# Reading a nanobody interface with Escherichia coli Rof

The target is Rof, a small protein from Escherichia coli. Its binding site centres on a helical surface where acidic side chains lie beside nonpolar ones, with a loop and strand nearby. The binder is a nanobody (VHH) of 126 residues.

Target sequence: MNDTYQPINCDDYDNLELACQHHLMLTLELKDGEKLQAKASDLVSRKNVEYLVVEAAGETRELRLDKITSFSHPEIGTVVVSES

Starting nanobody: EVQLVESGGGLVQPGGSLRLSCAASGFTFSEYNMSWVRQAPGKGLEWIGRIYPIGNTKYNPSLKSLVTISRDNSKNTLYLQMNSLRAEDTATYYCARLFLKSLSGIPLIVTGGSYWGQGTTVTVSS

In silico complex, binder last:
Amino acid sequence: MNDTYQPINCDDYDNLELACQHHLMLTLELKDGEKLQAKASDLVSRKNVEYLVVEAAGETRELRLDKITSFSHPEIGTVVVSES
Amino acid sequence: EVQLVESGGGLVQPGGSLRLSCAASGFTFSEYNMSWVRQAPGKGLEWIGRIYPIGNTKYNPSLKSLVTISRDNSKNTLYLQMNSLRAEDTATYYCARLFLKSLSGIPLIVTGGSYWGQGTTVTVSS
């Protein structure tokens, strides 16, 4: 199956960066239907794939940006992630 | 210590082209978003654009047709290609690793919390 990473819209990326810089607790919805609340910790890239590093319940997870449906926080509102 | 050093500025004729470089050190360059910002004499700071770690870019809409930002992560170098230069493009051009302050809008350029180079001056004049 083709699982080629598709970069997300730069404005959506910038909102995630702001969330990381301010350590915001995000409500996230993933494309597989999973919903979680997690603290935005960092944005990283490896082999041209971009990830949001989050912390939830003492665990660190890396979420591919193109697998995030939406994220929200009272200061940001709800951002529906789009392709670049 | 984070250091950003711009180069490539100078005098260029209207309609000409110029490529600016920014050498980065003191941090893992390939992991950071980088920006170009300019300041014309007597004017405020104007954001030109931003490049992300994997190479995609976002530009100031008013400058989009005139500029191209690129990076070479293996050389820790950021580039700004400018074409069809006009007298109003005369400015000091800065390489920056910007701290974002606004959560709900266009990136707000602030000097605090960000890292800046010394700038390189471009003069567009006949």

Residues are numbered sequentially along each chain, without an antibody numbering scheme. All structures and outcomes here come from a structure prediction model rather than measurement, so real binding may differ.

At the start, the binder's Asn33 in CDR1 and Arg50, Tyr52 and Lys58 in CDR2 meet the target's acidic patch of Asp11, Asp14 and Glu17. Binder Ile54 reaches target Tyr5, Pro7, Asn48 and Glu50. From CDR3, Phe99, Leu100 and Leu103 cover the helix around target Leu18 and Gln21. Each variant is built from, and compared with, the best design so far, called the current lead.

## K58V and S102Y

Do K58V in CDR2 and S102Y in CDR3 make the nanobody less effective at binding Rof?

Prediction: Yes, less effective. Binder Lys58 rests against target Cys10 and forms salt bridges with Asp11 and Asp14, while Ser102 only grazes target Leu18. The variant cannot be placed reliably. Valine's lack of charge is a plausible cause, though the bulky tyrosine may contribute.

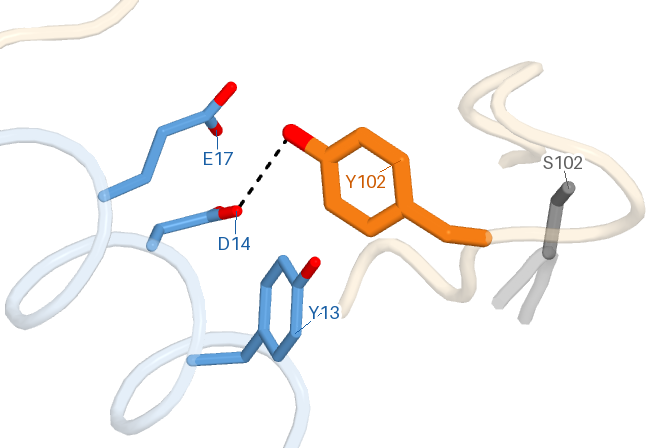
S102Y near target Tyr13, Asp14 and Glu17, with the old binder overlaid on the new pose, the old side chain gray, the new orange and target residues blue. These views use one predicted model apiece and draw its polar contacts as dashes; the text goes by what most predictions agree on, which may be fewer bonds.

## N33H and Y52M

Are N33H and Y52M likely to harm binding?

Prediction: Yes, likely harmful. Binder Asn33 hydrogen-bonds to target Glu17, and Tyr52 lies against target Cys10, Tyr13 and Asp14, hydrogen-bonding to the last. The new contacts are uncertain, but methionine offers neither ring nor hydroxyl, and histidine needs more room than asparagine.

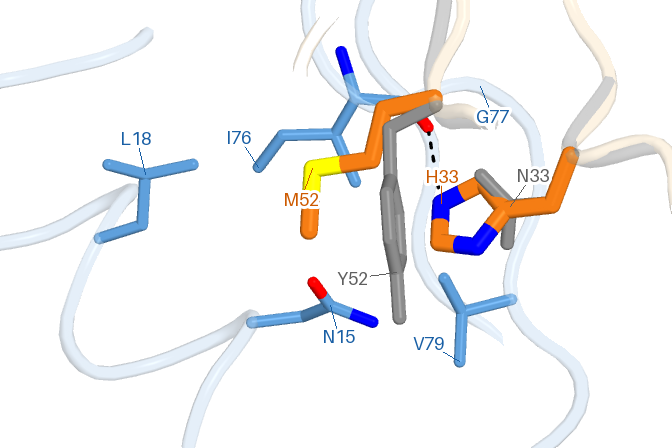
Y52M and N33H, overlaid in the new pose, with target Asn15, Leu18 and Ile76.

## I54L and L100F

Is I54L with L100F an upgrade?

Prediction: No, more of a sidegrade, so the current lead stays. Binder Leu54 keeps target Tyr5, Asn48 and Glu50 but loses Pro7. Phe100 gives up target Asp14 and Glu17, retains Leu18 and Gln21, and adds a backbone hydrogen bond to His22. With small gains elsewhere, such as binder Glu31 meeting target Ser45, the changes appear to cancel.

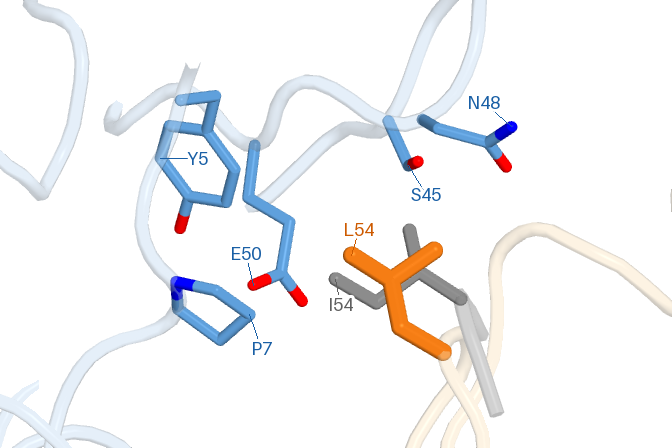
I54L among target Tyr5, Pro7, Asn48 and Glu50.

## K58N and L100F

Do K58N and L100F leave the binder less able to hold its target?

Prediction: Yes, less able. No dependable pose emerges. Since L100F is tolerated alongside I54L, suspicion falls on K58N: asparagine is shorter than lysine and has no charge to pair with target Asp11 and Asp14.

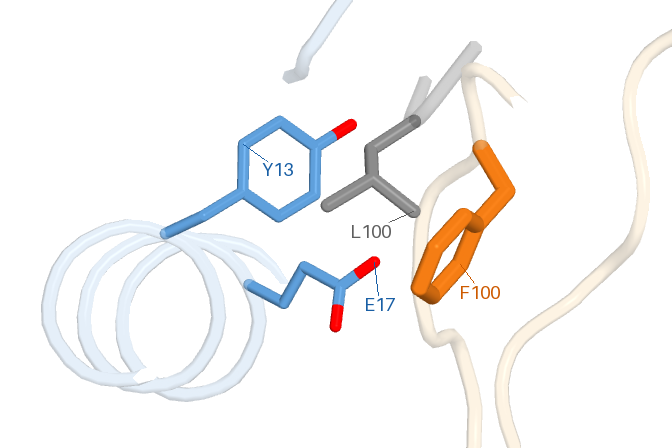
L100F, overlaid in the new pose, with target Tyr13 and Glu17.

## L100F and S102R

Is pairing L100F with S102R likely to hurt binding?

Prediction: Yes, it likely hurts. Binder Leu100 fits against target Asp14, Glu17 and Leu18, with little Ser102 at the margin. Arginine might seem suited to an acidic site, but enlarging both CDR3 residues could crowd it. The modelled complex is too uncertain to confirm this.

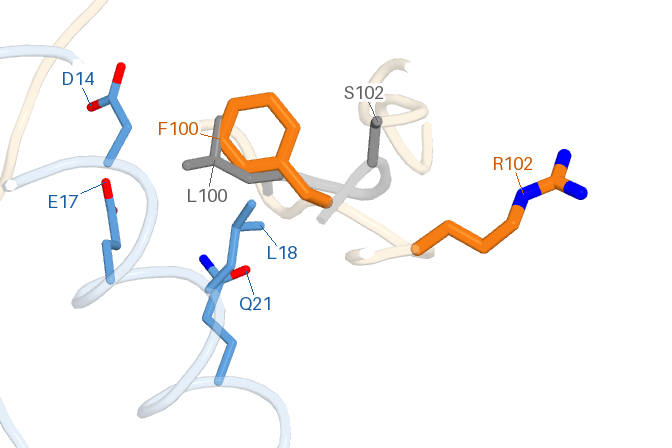
L100F and S102R beside target Asp14, Glu17, Leu18 and Gln21.

## I54N and L100K

Do I54N and L100K amount to an upgrade?

Prediction: No, a downgrade. Both replace nonpolar packing residues with polar ones, one beside target Asn48 and Glu50 and the other on the helix. The variant has no trustworthy placement, and lysine's charge apparently fails to make up for what is removed.

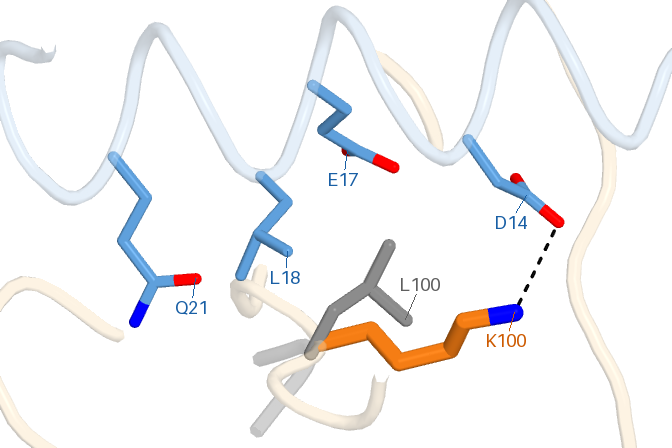
L100K beside target Asp14, Glu17, Leu18 and Gln21.

## R50N and Y52E

Do R50N and Y52E render the binder less effective?

Prediction: Yes, less effective. These CDR2 substitutions remove the arginine that pairs with target Glu17 and put a negative charge where tyrosine meets target Asp14. The new geometry is unresolved, but repulsion from the acidic patch is a reasonable inference.

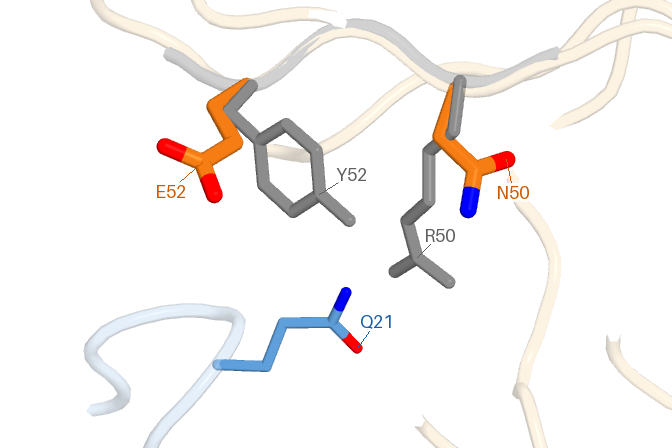
Y52E and R50N, overlaid in the new pose, with target Gln21.

## K58Y and F99Q

Is binding likely to suffer from K58Y and F99Q?

Prediction: Yes, it likely suffers. Tyrosine cannot reproduce lysine's salt bridges to target Asp11 and Asp14, and glutamine lacks the ring that binder Phe99 lays against target Gln21. Without a reliable pose, either loss could be responsible.

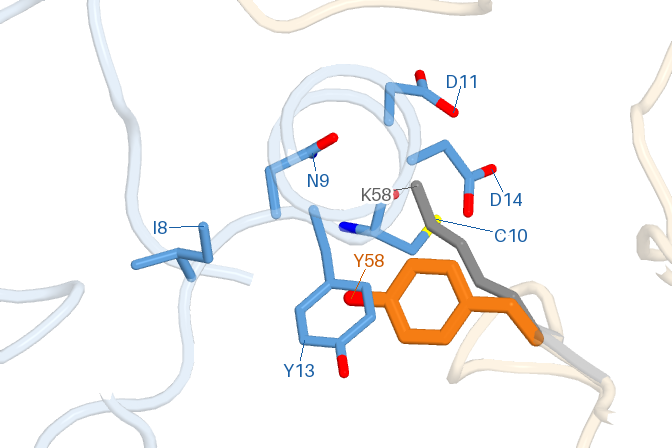
K58Y, overlaid in the new pose, with target Cys10, Asp11 and Asp14.

## I54N and L100D

Is I54N with L100D a step up?

Prediction: No, a step down. Aspartate brings a negative charge to a binder position that touches target Asp14 and Glu17, and no clear pose results. Both charges have now fared poorly at position 100, suggesting a need for nonpolar packing, although the shared I54N could explain both outcomes.

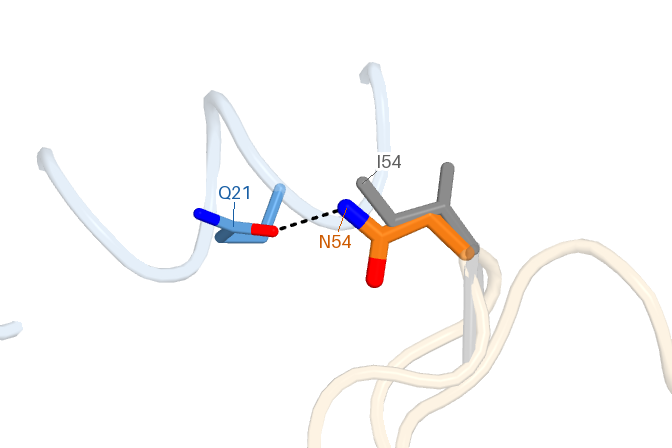
I54N, overlaid in the new pose, with target Gln21.

## I54V and F99S

Do I54V and F99S make for a less effective binder?

Prediction: Probably, though the result carries some doubt. Valine shortens the side chain facing target Tyr5 and Pro7, and serine removes the ring facing target Gln21. Reduced packing would fit, but the variant's contacts cannot be assigned.

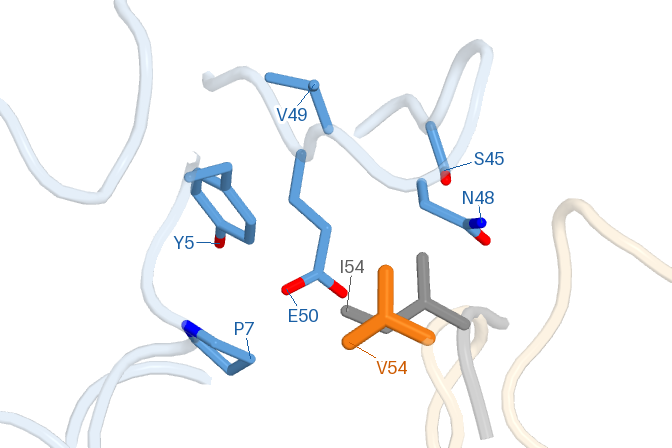
I54V among target Tyr5, Pro7, Asn48 and Glu50.

## Y52F and I54Q

Are Y52F and I54Q likely to be harmful to binding?

Prediction: Yes, likely harmful. Phenylalanine keeps the ring of binder Tyr52 but has no hydroxyl to offer target Asp14, while glutamine makes position 54 polar. The placement is unreliable, and the two effects cannot be separated.

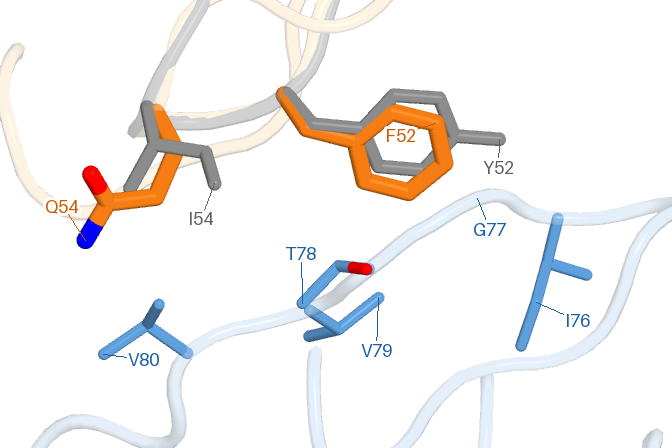
Y52F and I54Q, overlaid in the new pose, with target Ile76 through Val80.

## K58N and L100Y

Is K58N with L100Y an upgrade?

Prediction: No, a downgrade. The charge facing target Asp11 and Asp14 disappears, and a larger ring replaces leucine on the helix. Like every variant lacking binder Lys58, this one finds no convincing pose. That points to the lysine's importance, though each carries a second substitution.

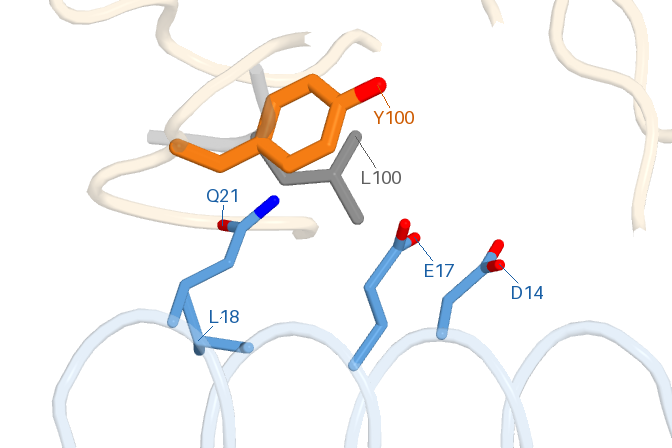
L100Y beside target Asp14, Glu17, Leu18 and Gln21.

## N33S and I54L

Do N33S and I54L make the nanobody less effective at binding Rof?

Prediction: No, far more effective, and this variant becomes the current lead. Binder Ser33 keeps the hydrogen bond to target Glu17 with a shorter side chain, while Leu54 holds target Asn48 and Glu50 but releases Tyr5 and Pro7.

The pose shifts, bringing binder Pro53, Phe99 and Lys101 against target Tyr13, Glu17 and Leu18, respectively. In exchange, binder Leu100 loses its contacts with Glu17 and Gln21, and Leu103 leaves Leu18. Since I54L brings no gain alongside L100F, the smaller serine may be what permits a better fit, but it is never tested alone.

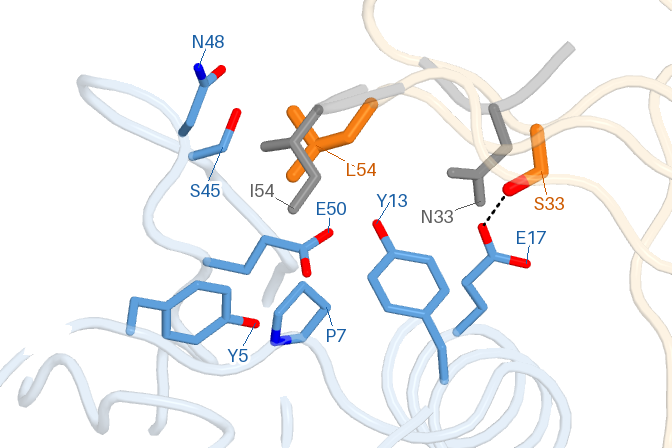
I54L and N33S with target Tyr13, Glu17, Asn48 and Glu50.

## P53W and K101R

Are P53W in CDR2 and K101R in CDR3 likely to harm binding?

Prediction: Yes, likely very harmful. Binder Arg101 preserves lysine's contacts with target Leu18 and the Glu75 backbone. Where proline touches only target Tyr13, Trp53 also reaches Val44, Ser45 and Glu50, and hydrogen-bonds to Tyr13 and Glu50. However, binder Ser33 loses its bond to target Glu17, and Lys58 leaves target Cys10. The large ring may gain its contacts at the expense of more valuable ones.

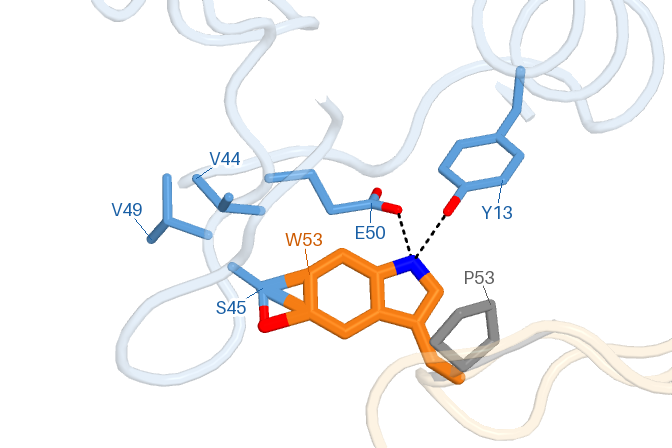
P53W among target Tyr13, Val44, Ser45 and Glu50.

## K101L and S104G

Do the CDR3 substitutions K101L and S104G make an upgrade?

Prediction: Yes, an upgrade, and both carry forward. Binder Leu101 gives up the hydrogen bond to target Glu75's backbone and merely brushes Leu18 and His22. Position 104, previously without a stable contact, now skims target Asp11.

These contacts alone do not explain the gain, which may come from the shifted pose. Binder Leu98 makes a backbone hydrogen bond to target Gln21, Phe99 moves from target Glu17 to His22, and Leu100 regains Glu17, although Ser102 leaves target Asp11 and Asp14. Glycine's flexibility could help the loop rearrange.

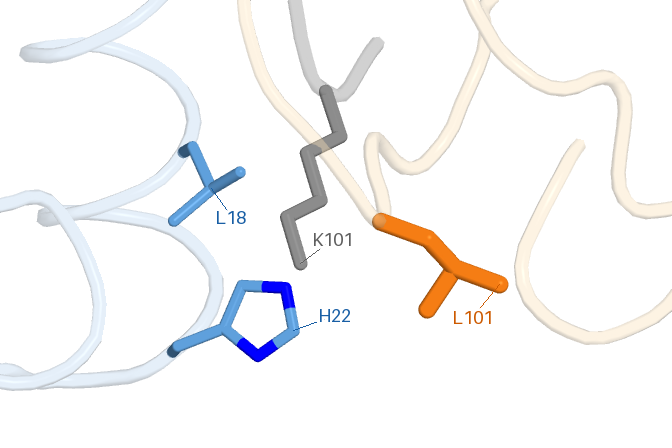
K101L, overlaid in the new pose, with target Leu18 and His22.

## L54S and S102I

Do L54S and S102I render the binder less effective?

Prediction: No, about equally effective, and neither is kept. Binder Ser54 loses leucine's packing against target Asn48 and Glu50. Ile102, replacing a marginal serine, settles against target Asp11, Asp14 and Asn15, its backbone hydrogen-bonding to Asn15 as the pose shifts. A gain in CDR3 may be offsetting a loss in CDR2.

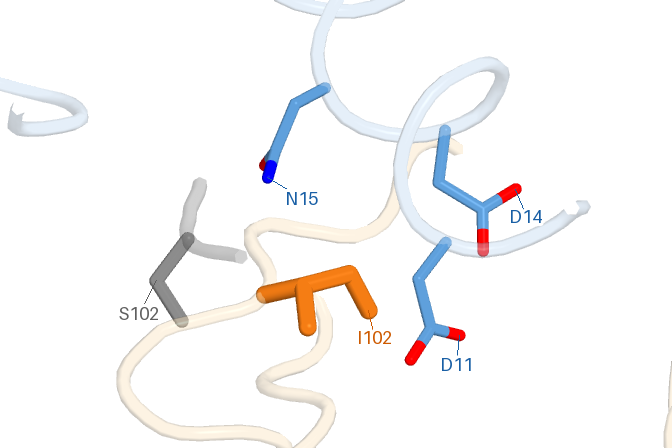
S102I, overlaid in the new pose, with target Asp11, Asp14 and Asn15.

## S102V and L108I

Is binding likely to suffer from S102V and L108I?

Prediction: No, it likely benefits slightly, making this the current lead. Binder Val102 sits against target Asp11 and Asp14 and forms the backbone hydrogen bond to Asn15, this time with Leu54 retained. Even acidic residues have carbon atoms for a small nonpolar group to lean on.

The pose moves again: binder Phe99 trades target His22 for Glu17 and Leu18, and Leu101 settles onto Leu18, while Leu98 and Leu100 release target Gln21 and Glu17, respectively. Position 108 makes no lasting contact before or after, so valine is the likelier contributor.

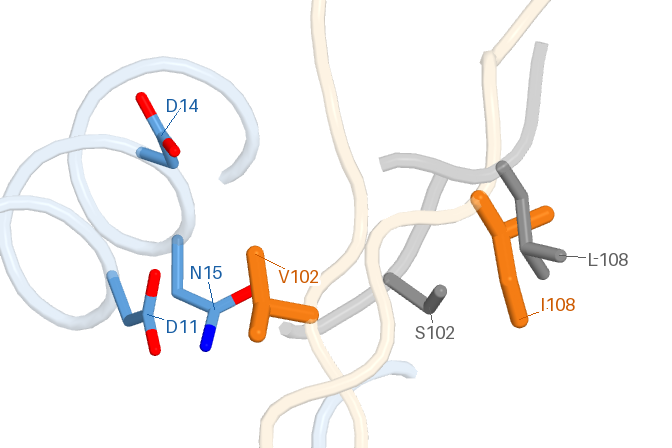
S102V and L108I, overlaid in the new pose, with target Asp11, Asp14 and Asn15.

## S33Y and F99N

Is S33Y with F99N an upgrade?

Prediction: No, a large downgrade. Tyrosine adds bulk where binder Ser33 bonds to target Glu17, and asparagine removes the ring spanning target Glu17, Leu18 and Gln21. No credible pose remains, and crowding and lost packing may both contribute.

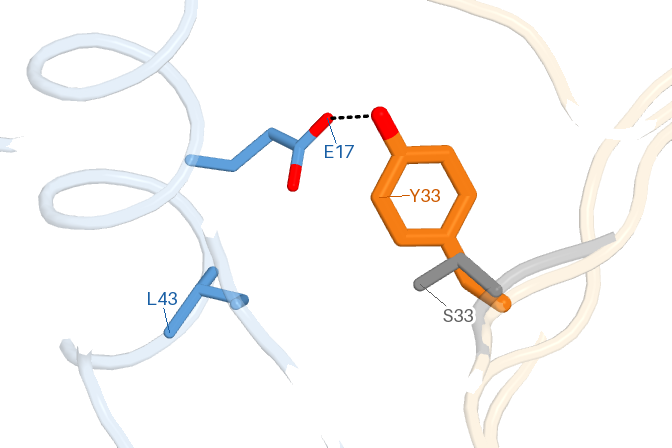
S33Y, overlaid in the new pose, with target Glu17 and Leu43.

## P53W and V102H

Do P53W and V102H leave the binder less effective?

Prediction: Yes, less effective. Binder His102 keeps valine's contacts and adds a hydrogen bond to target Asp14, while Trp53 exchanges target Tyr13 for Val44, Ser45 and Glu50. Yet binder Ser33 loses target Glu17, Leu54 leaves target Asn48, and Lys58 loses its salt bridge to Asp14. The Ser33 bond vanishes in both Trp53 variants, which suggests the tryptophan disturbs the fit.

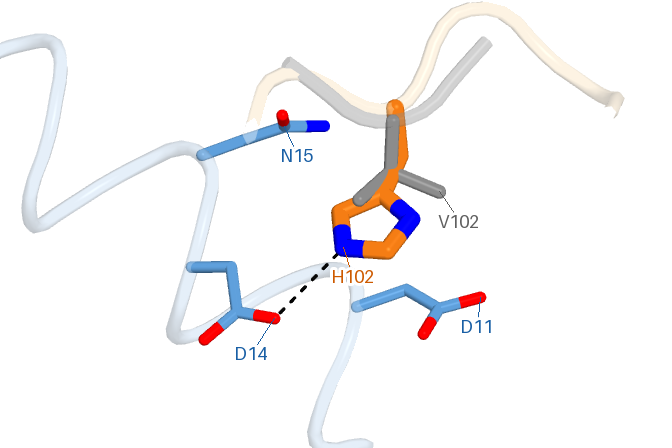
V102H beside target Asp11, Asp14 and Asn15.

## The design with N33S, I54L, K101L, S102V, S104G and L108I

The best design overall carries these six substitutions. It is predicted to be far better than the start, and its interface is modelled with confidence.

Final nanobody: EVQLVESGGGLVQPGGSLRLSCAASGFTFSEYSMSWVRQAPGKGLEWIGRIYPLGNTKYNPSLKSLVTISRDNSKNTLYLQMNSLRAEDTATYYCARLFLLVLGGIPIIVTGGSYWGQGTTVTVSS

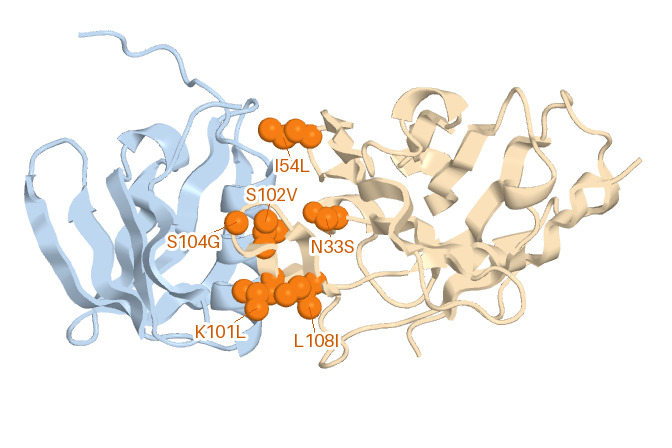
The whole final complex, with Rof pale blue, the nanobody pale orange and side chains that differ from the start as orange spheres.

## What Rof wants from a binder

At the acidic patch, the predictions favor positive charges and hydrogen-bond donors. Binder Arg50 pairs with target Asp14 and Glu17, and Lys58 with target Asp11 and Asp14. Binder Tyr52 supplies both a ring and a bond to Asp14, while small Ser33 bonds to Glu17.

Around this polar core, they favor nonpolar side chains of suitable size. In CDR2, compact Pro53 meets target Tyr13, and Leu54 meets target Asn48 and Glu50. In CDR3, aromatic Phe99 spans target Glu17, Leu18 and Gln21. Binder Leu100 and Val102 cover target Asp14, and binder Leu101 and Val110 gather around target Leu18, with Leu101 also reaching target Ile76.

Because the substitutions come in pairs, lessons about single positions remain inferences. Within that limit, the predictions argue against removing the positive charges at binder positions 50 and 58, aiming acidic residues at the helix, placing large rings at 33 or 53, and making 99 or 100 polar. They favor added packing that leaves the polar core intact.